The target was a tetratricopeptide repeat protein from Microbacterium, or possibly one domain of it: MTANIGTPQQKVKFQRAHMLVERKAYDKAEVLFREIVEIDPKSMIGCQASVSYGELLTFTDPDAAQAVLEAAVENMEAYPNEEVLDWDRERAAQLLAALAEA

The starting design was an 88-residue minibinder: SELLEELIKALVKFSGIDPKVVRFEFSGASPEDANLYFMLYGLQLNYALSKAKDEKDKEEIRKVLNKVRAFLESQGVEIPDDVFEYLD

Co-folded model of the target and the binder:
Amino acid sequence: MTANIGTPQQKVKFQRAHMLVERKAYDKAEVLFREIVEIDPKSMIGCQASVSYGELLTFTDPDAAQAVLEAAVENMEAYPNEEVLDWDRERAAQLLAALAEA
Amino acid sequence: SELLEELIKALVKFSGIDPKVVRFEFSGASPEDANLYFMLYGLQLNYALSKAKDEKDKEEIRKVLNKVRAFLESQGVEIPDDVFEYLD
């Protein structure tokens, strides 16, 4: 039960990035997601950011998207019982499947 | 403390946040972490403001957001431009 959730700084950055996505400011959102992933890719928030980062990359750099999403799936294996990641696991699988069919 | 209670009330009403979660986060927070939580939940209310359709609701949300922004400024916190984008 001692999951590595992430820091308050990372939670703020993650929320900011999602709001930027809502505003279609994708370049700024990508920078923030990437910063989270670079600092703490193995925390739960880092895993969530990796999926979001990978999703944005599918539009511009599919090979990078695949690498990021595969790493995210692997890192989420540290949290097999954390329901908060259920959506992220499913989304990563969907995105990877879509990349394989392109 | 009074700002926190006002923030929680707005989060429950306009964002559906569980008040127990918010209180737990603040109860263990250093002053620096508390400021980050004020920013985090300010972001969530800023989103609620962008989605609100009733002018009375918008004004209620703005009132809380202005207080959160003023508090963070009083603490010397650097606030990114996107945090309170819909407030003005």

Every structure and binding outcome described here was computed, and none was measured.

The site was a helical surface of the target, where nonpolar P8, V12 and M19 lay among polar Q9 and Q15 and basic K11, R16 and R23. The binder laid its third helix along this surface. Binder D33 and Y37 rested on target P8, while binder L36, M39 and L40 gathered around target V12. Farther along, binder L43 met target Q15 and R16, and binder Y47 met target M19.

Salt bridges flanked this packing. E25, on the binder's second helix, paired with target K11. In a binder loop, D82 and E85 paired with target R16 and R23, respectively.

Each round was made from, and compared with, the best design so far, called the baseline.

## Round 1: L40V and Y47W

Together, L40V and Y47W were a large loss for predicted binding. On the binder's third helix, L40 had lain against target K11, V12 and Q15, and Y47 against target M19. Valine shortened the first side chain and tryptophan enlarged the second. The variant could not be placed reliably on the target, and this round did not separate the two effects. The starting design remained the baseline.

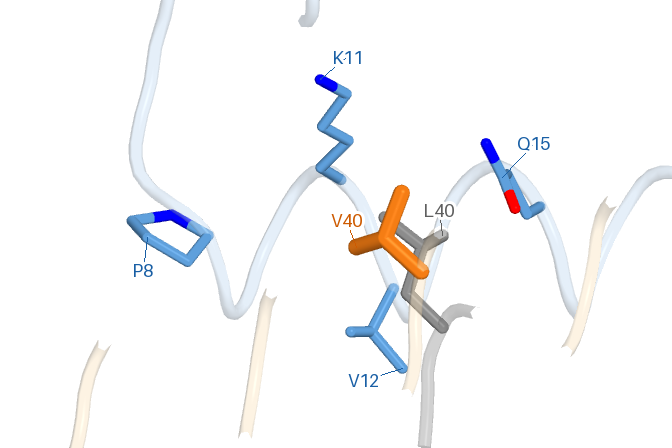
Binder L40V, with the old side chain in gray, the new one in orange, and target P8, K11, V12 and Q15 in blue. Only one of the repeated predictions is pictured each time, with dashes for its possible hydrogen bonds; the discussion ignores those that don't recur across predictions.

## Round 2: L43Y

With L43Y, predicted binding moved sharply downward. Binder L43 had fitted against target Q15 and R16, whose methylene groups offer a nonpolar surface despite their polar ends. No dependable binding arrangement emerged with tyrosine, perhaps because its long, rigid ring did not fit that space. Leucine was retained.

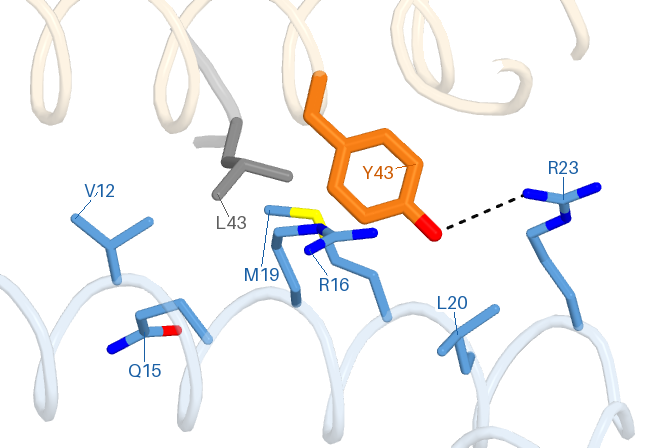
Binder L43Y among target V12, Q15, R16, M19, L20 and R23.

## Round 3: L36V and Y37F

The combination of L36V and Y37F was predicted to weaken binding greatly. Binder L36 had covered target P8, Q9 and V12, and its neighbour Y37 had leaned on the same proline. Although one substitution removed only a carbon and the other a hydroxyl, the modelled complex became too uncertain to interpret. Neither could be blamed individually, and both were dropped.

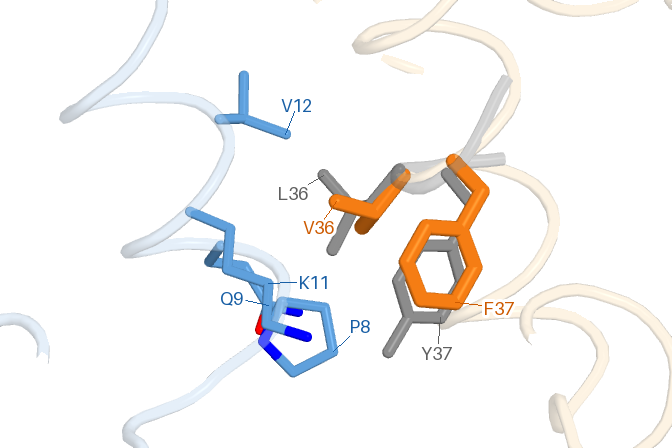
Binder L36V and Y37F beside target P8, Q9, K11 and V12.

## Round 4: L36I and Y47T

For L36I with Y47T, computed binding was weaker than the baseline's. Binder I36 kept target P8 and Q9 but lost V12, and the short binder T47 only grazed target M19. New contacts appeared elsewhere: binder L43 and D82 reached target M19, and binder Q44 formed a hydrogen bond to target Q15. These apparently did not make up for the thinner packing at the substituted positions, and the baseline stood.

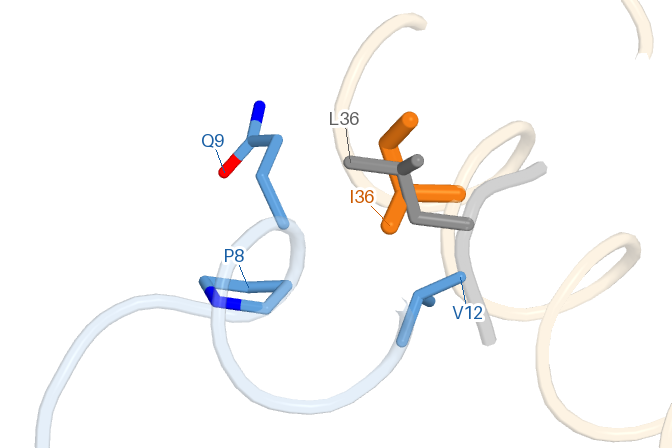
Binder L36I with target P8, Q9 and V12.

## Round 5: Q44Y and Y47H

As a result of Q44Y and Y47H, predicted affinity increased greatly. On the binder's third helix, Q44 had scarcely reached target Q15, whereas Y44 lay against it. Binder H47 preserved the contact with target M19 and added packing and a hydrogen bond with target E22.

Tyrosine offers a broad face to a glutamine, and histidine can both rest on a methionine and donate a hydrogen bond to a carboxylate. Either or both could have produced the gain. The pair was carried forward as the new baseline.

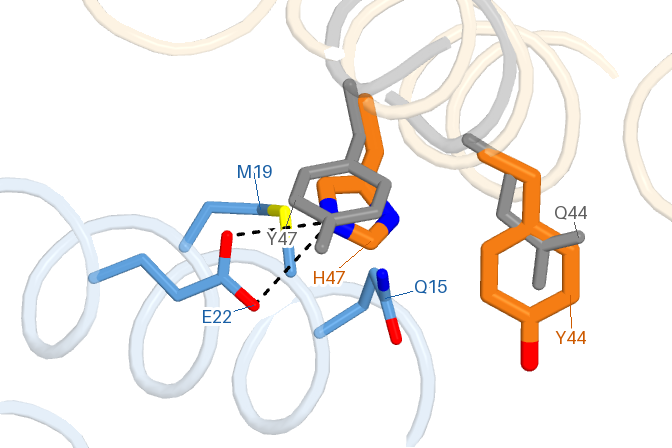
Binder Q44Y and Y47H facing target Q15, M19 and E22.

## Round 6: E25V and E32Y

E25V with E32Y amounted to a large loss in expected affinity. Binder E25 had formed the salt bridge to target K11, which valine cannot make, while binder E32 had no consistent partner on the target. The variant had no trustworthy placement. Loss of the charge at position 25 was a plausible cause, but an effect of E32Y could not be excluded. Neither was kept.

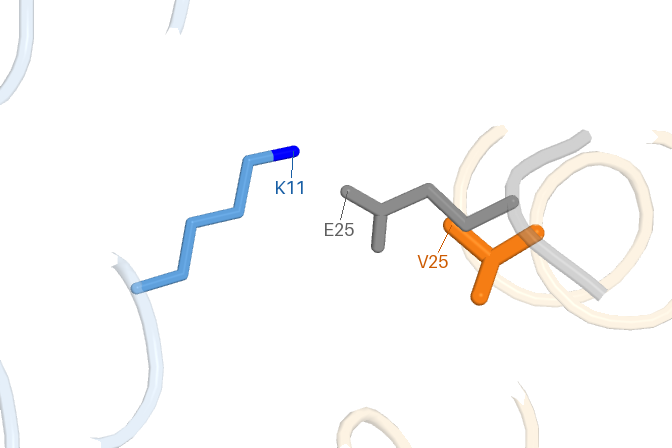
Binder E25V near target K11, with the variant superimposed on the baseline's pose.

## Round 7: D33N and P80I

D33N and P80I were jointly a heavy loss for modelled binding. Binder D33 had touched target P8 at one end of the site, and binder P80, in the loop, had touched target R16. The substitutions removed a charge and a backbone restraint, respectively. Without a credible model of the complex, the contacts could not show which mattered, and both were discarded.

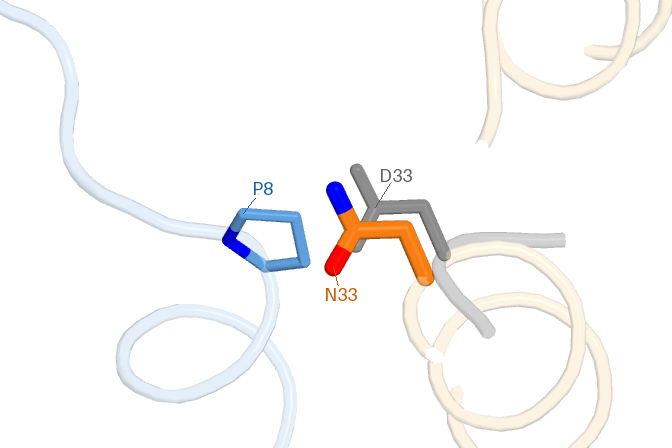
Binder D33N next to target P8.

## Round 8: L40V

L40V on its own sent predicted binding steeply downward. Binder L40 had spanned target K11, V12 and Q15, and with valine the binder's position became uncertain. Valine is shorter, branches close to the backbone and favors helices less, so it may have failed to fill this central space. It could therefore have accounted for the result of round 1, although Y47W was never tested alone. L40 stayed.

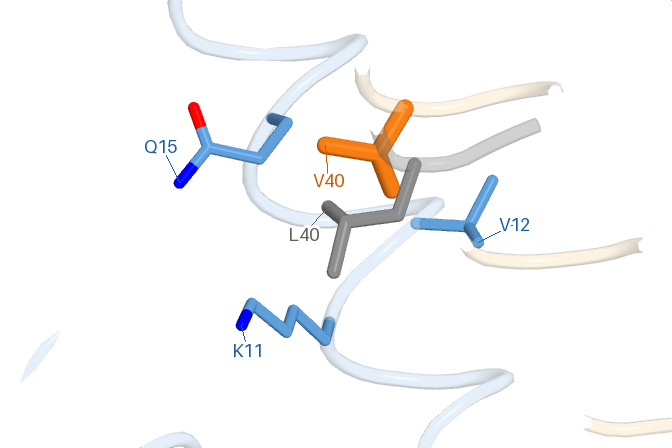
Binder L40V opposite target K11, V12 and Q15.

## Round 9: M39W and E85R

M39W combined with E85R was predicted to weaken binding severely. Binder M39 had rested on target V12, and binder E85 had both lain against target R23 and paired with its charge. No clear binding mode remained. A bulky indole might have crowded the valine, or the new arginine might have repelled the target's, but the round could not distinguish these explanations. The baseline was unchanged.

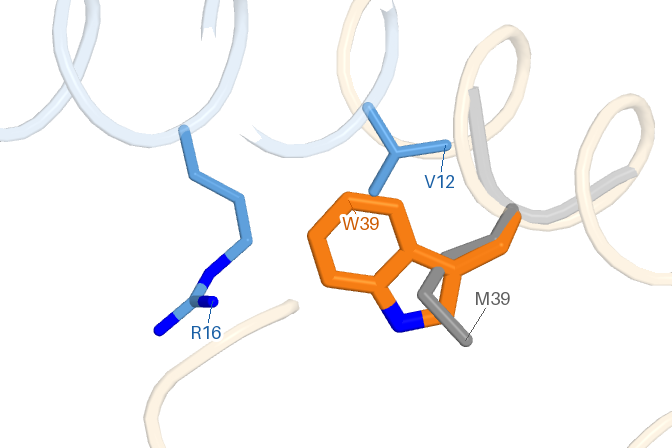
Binder M39W near target V12 and R16, with the variant overlaid on the baseline's pose.

## Round 10: D82N

D82N left computed binding far weaker than the baseline's. In the binder's loop, D82 had formed a salt bridge with target R16 and touched target L20. Asparagine is nearly the same size but neutral, and with it the complex could not be modelled with confidence. This suggested that the charge itself mattered, and aspartate was retained.

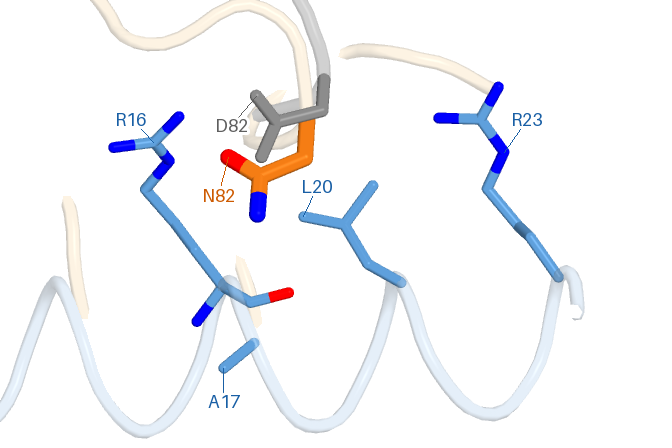
Binder D82N near target R16, A17, L20 and R23, with the variant superimposed on the baseline's pose.

## Round 11: Y37E

As a result of Y37E, predicted affinity decreased. Binder Y37 had lain against target P8, whereas glutamate found no lasting contact. Other interactions also disappeared: binder D33 with target P8, binder L40 with target V12, and a salt bridge from binder K51 to target E22. Aromatic rings pack well against proline, so the tyrosine may have helped to seat the whole helix. It was kept.

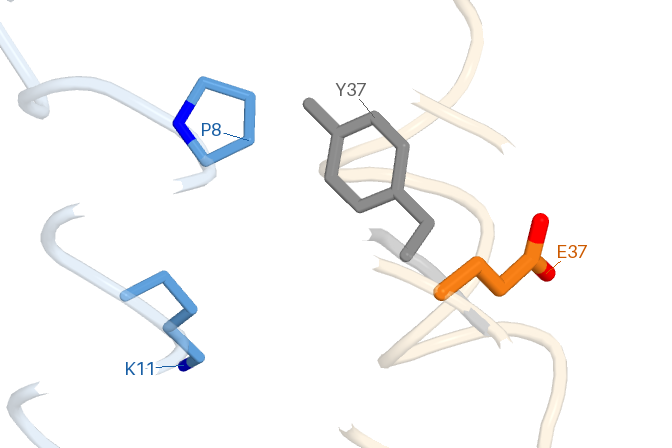
Binder Y37E beside target P8 and K11.

## Round 12: L43E and D82E

For L43E with D82E, the prediction pointed to a large loss in affinity. The first put a charge where binder L43 had packed against target Q15 and R16. The second lengthened the binder acid that had engaged target R16 and L20. Although glutamates might seem to suit a nearby arginine, no convincing complex resulted. The cost of burying a carboxylate or a distorted salt bridge might have been responsible. Neither substitution was adopted.

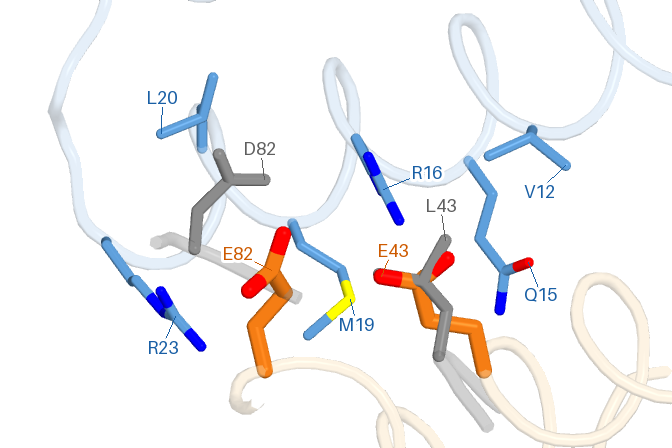
Binder L43E and D82E among target V12, Q15, R16, M19, L20 and R23.

## Round 13: L43Q

L43Q was a major loss for predicted binding. Binder Q43 still met target Q15 but gave up leucine's contact with target R16, and the hydrogen bond from binder H47 to target E22 also vanished. A polar amide was probably a poor replacement for a compact hydrocarbon against these side chains. The baseline kept leucine.

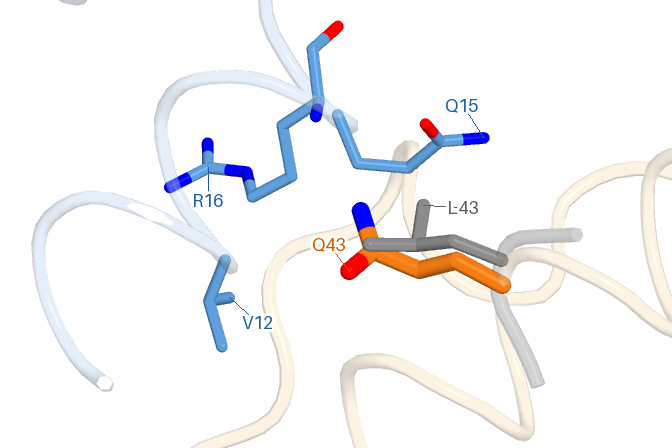
Binder L43Q with target V12, Q15 and R16.

## Round 14: E25D

With E25D, predicted binding showed no clear movement in either direction. The shorter binder D25 hardly reached target K11, where glutamate had made a salt bridge. That close pairing thus appeared dispensable, at least while a negative charge remained nearby. With no evident gain, E25 stayed in the baseline.

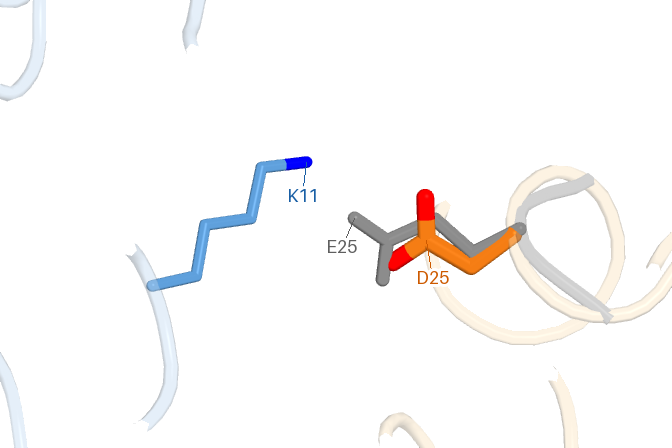
Binder E25D beside target K11.

## Round 15: L43I

L43I was predicted to strengthen binding. Binder I43 lay against target Q15 and R16, just as leucine had, and the contact changes occurred elsewhere. Binder Y44 gained a hydrogen bond to target Q15, and binder D82 a backbone hydrogen bond to target R23. Meanwhile, target E22 lost its hydrogen bond with binder H47 and its salt bridge with binder K51.

Isoleucine preserved leucine's size and nonpolar character while moving the branch point, which may have let the binder settle slightly differently. The substitution entered the baseline.

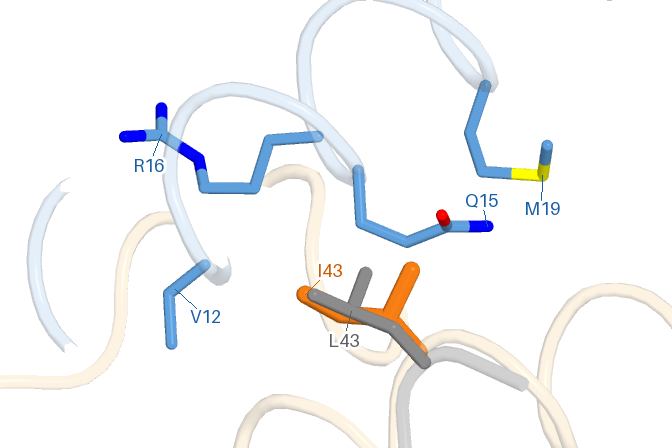
Binder L43I among target V12, Q15, R16 and M19.

## Round 16: Y44Q and D82Q

Y44Q with D82Q left modelled binding far below the baseline's. Binder Y44 had supplied packing and a hydrogen bond to target Q15, while binder D82 had engaged target R16, L20 and R23. The variant had no reliable placement. Neutralizing position 82 had been very costly in round 10, so this result could not establish the separate worth of the tyrosine. Both substitutions were dropped.

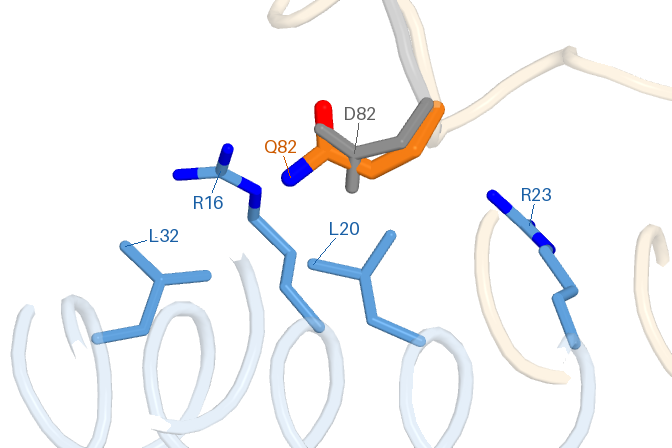
Binder D82Q near target R16, L20, R23 and L32, with the variant overlaid on the baseline's pose.

## Round 17: E25K

As a result of E25K, expected affinity fell sharply. The binder acid that had paired with target K11 became a base, and no well-defined complex was obtained. Since aspartate had been tolerated with little direct contact, repulsion between like charges seemed a better explanation than loss of the salt bridge alone. E25 was retained.

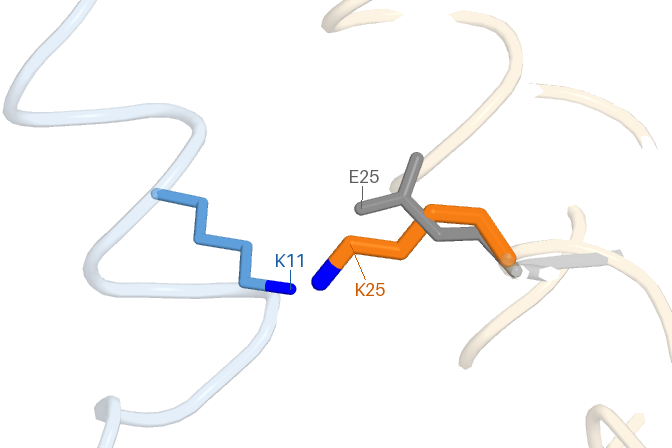
Binder E25K near target K11, with the variant superimposed on the baseline's pose.

## The resulting design

The best design was that of round 15, which carried L43I, Q44Y and Y47H: SELLEELIKALVKFSGIDPKVVRFEFSGASPEDANLYFMLYGIYLNHALSKAKDEKDKEEIRKVLNKVRAFLESQGVEIPDDVFEYLD

It was predicted to bind far better than the starting design, and its interface was modelled with confidence. Its loop also placed binder V83 against target R16 and binder Y86 against target R23.

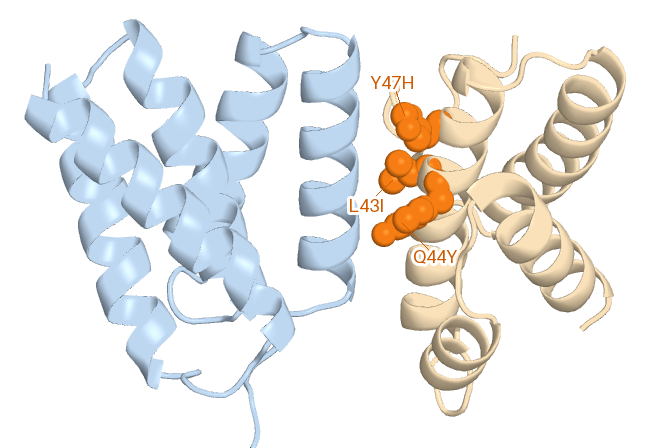
The whole final complex, with the target in pale blue, the binder in pale orange, and the side chains changed by L43I, Q44Y and Y47H as orange spheres.

## What the target favored

The predictions favored a closely fitted, largely nonpolar face on the binder's third helix. Leucine at 40 spanned target K11, V12 and Q15, and tyrosine at 37 covered target P8. Position 43 called for a medium-sized aliphatic side chain against target Q15 and R16, with isoleucine ahead of leucine. Binder Y44 and H47 were favored as a pair over target Q15 and M19. Binder L36, M39, D33, P80 and E85 also lined the interface, but they were changed only in double substitutions, so their individual needs remained unresolved.

Around this face, the predictions favored acids opposite the target's bases: aspartate at binder position 82 for target R16, and either glutamate or aspartate at binder position 25 for target K11. The binder changes they argued against were shortening L40 to valine, putting a polar or bulky aromatic residue at 43, replacing Y37 with an acid, neutralizing D82 and reversing the charge at 25.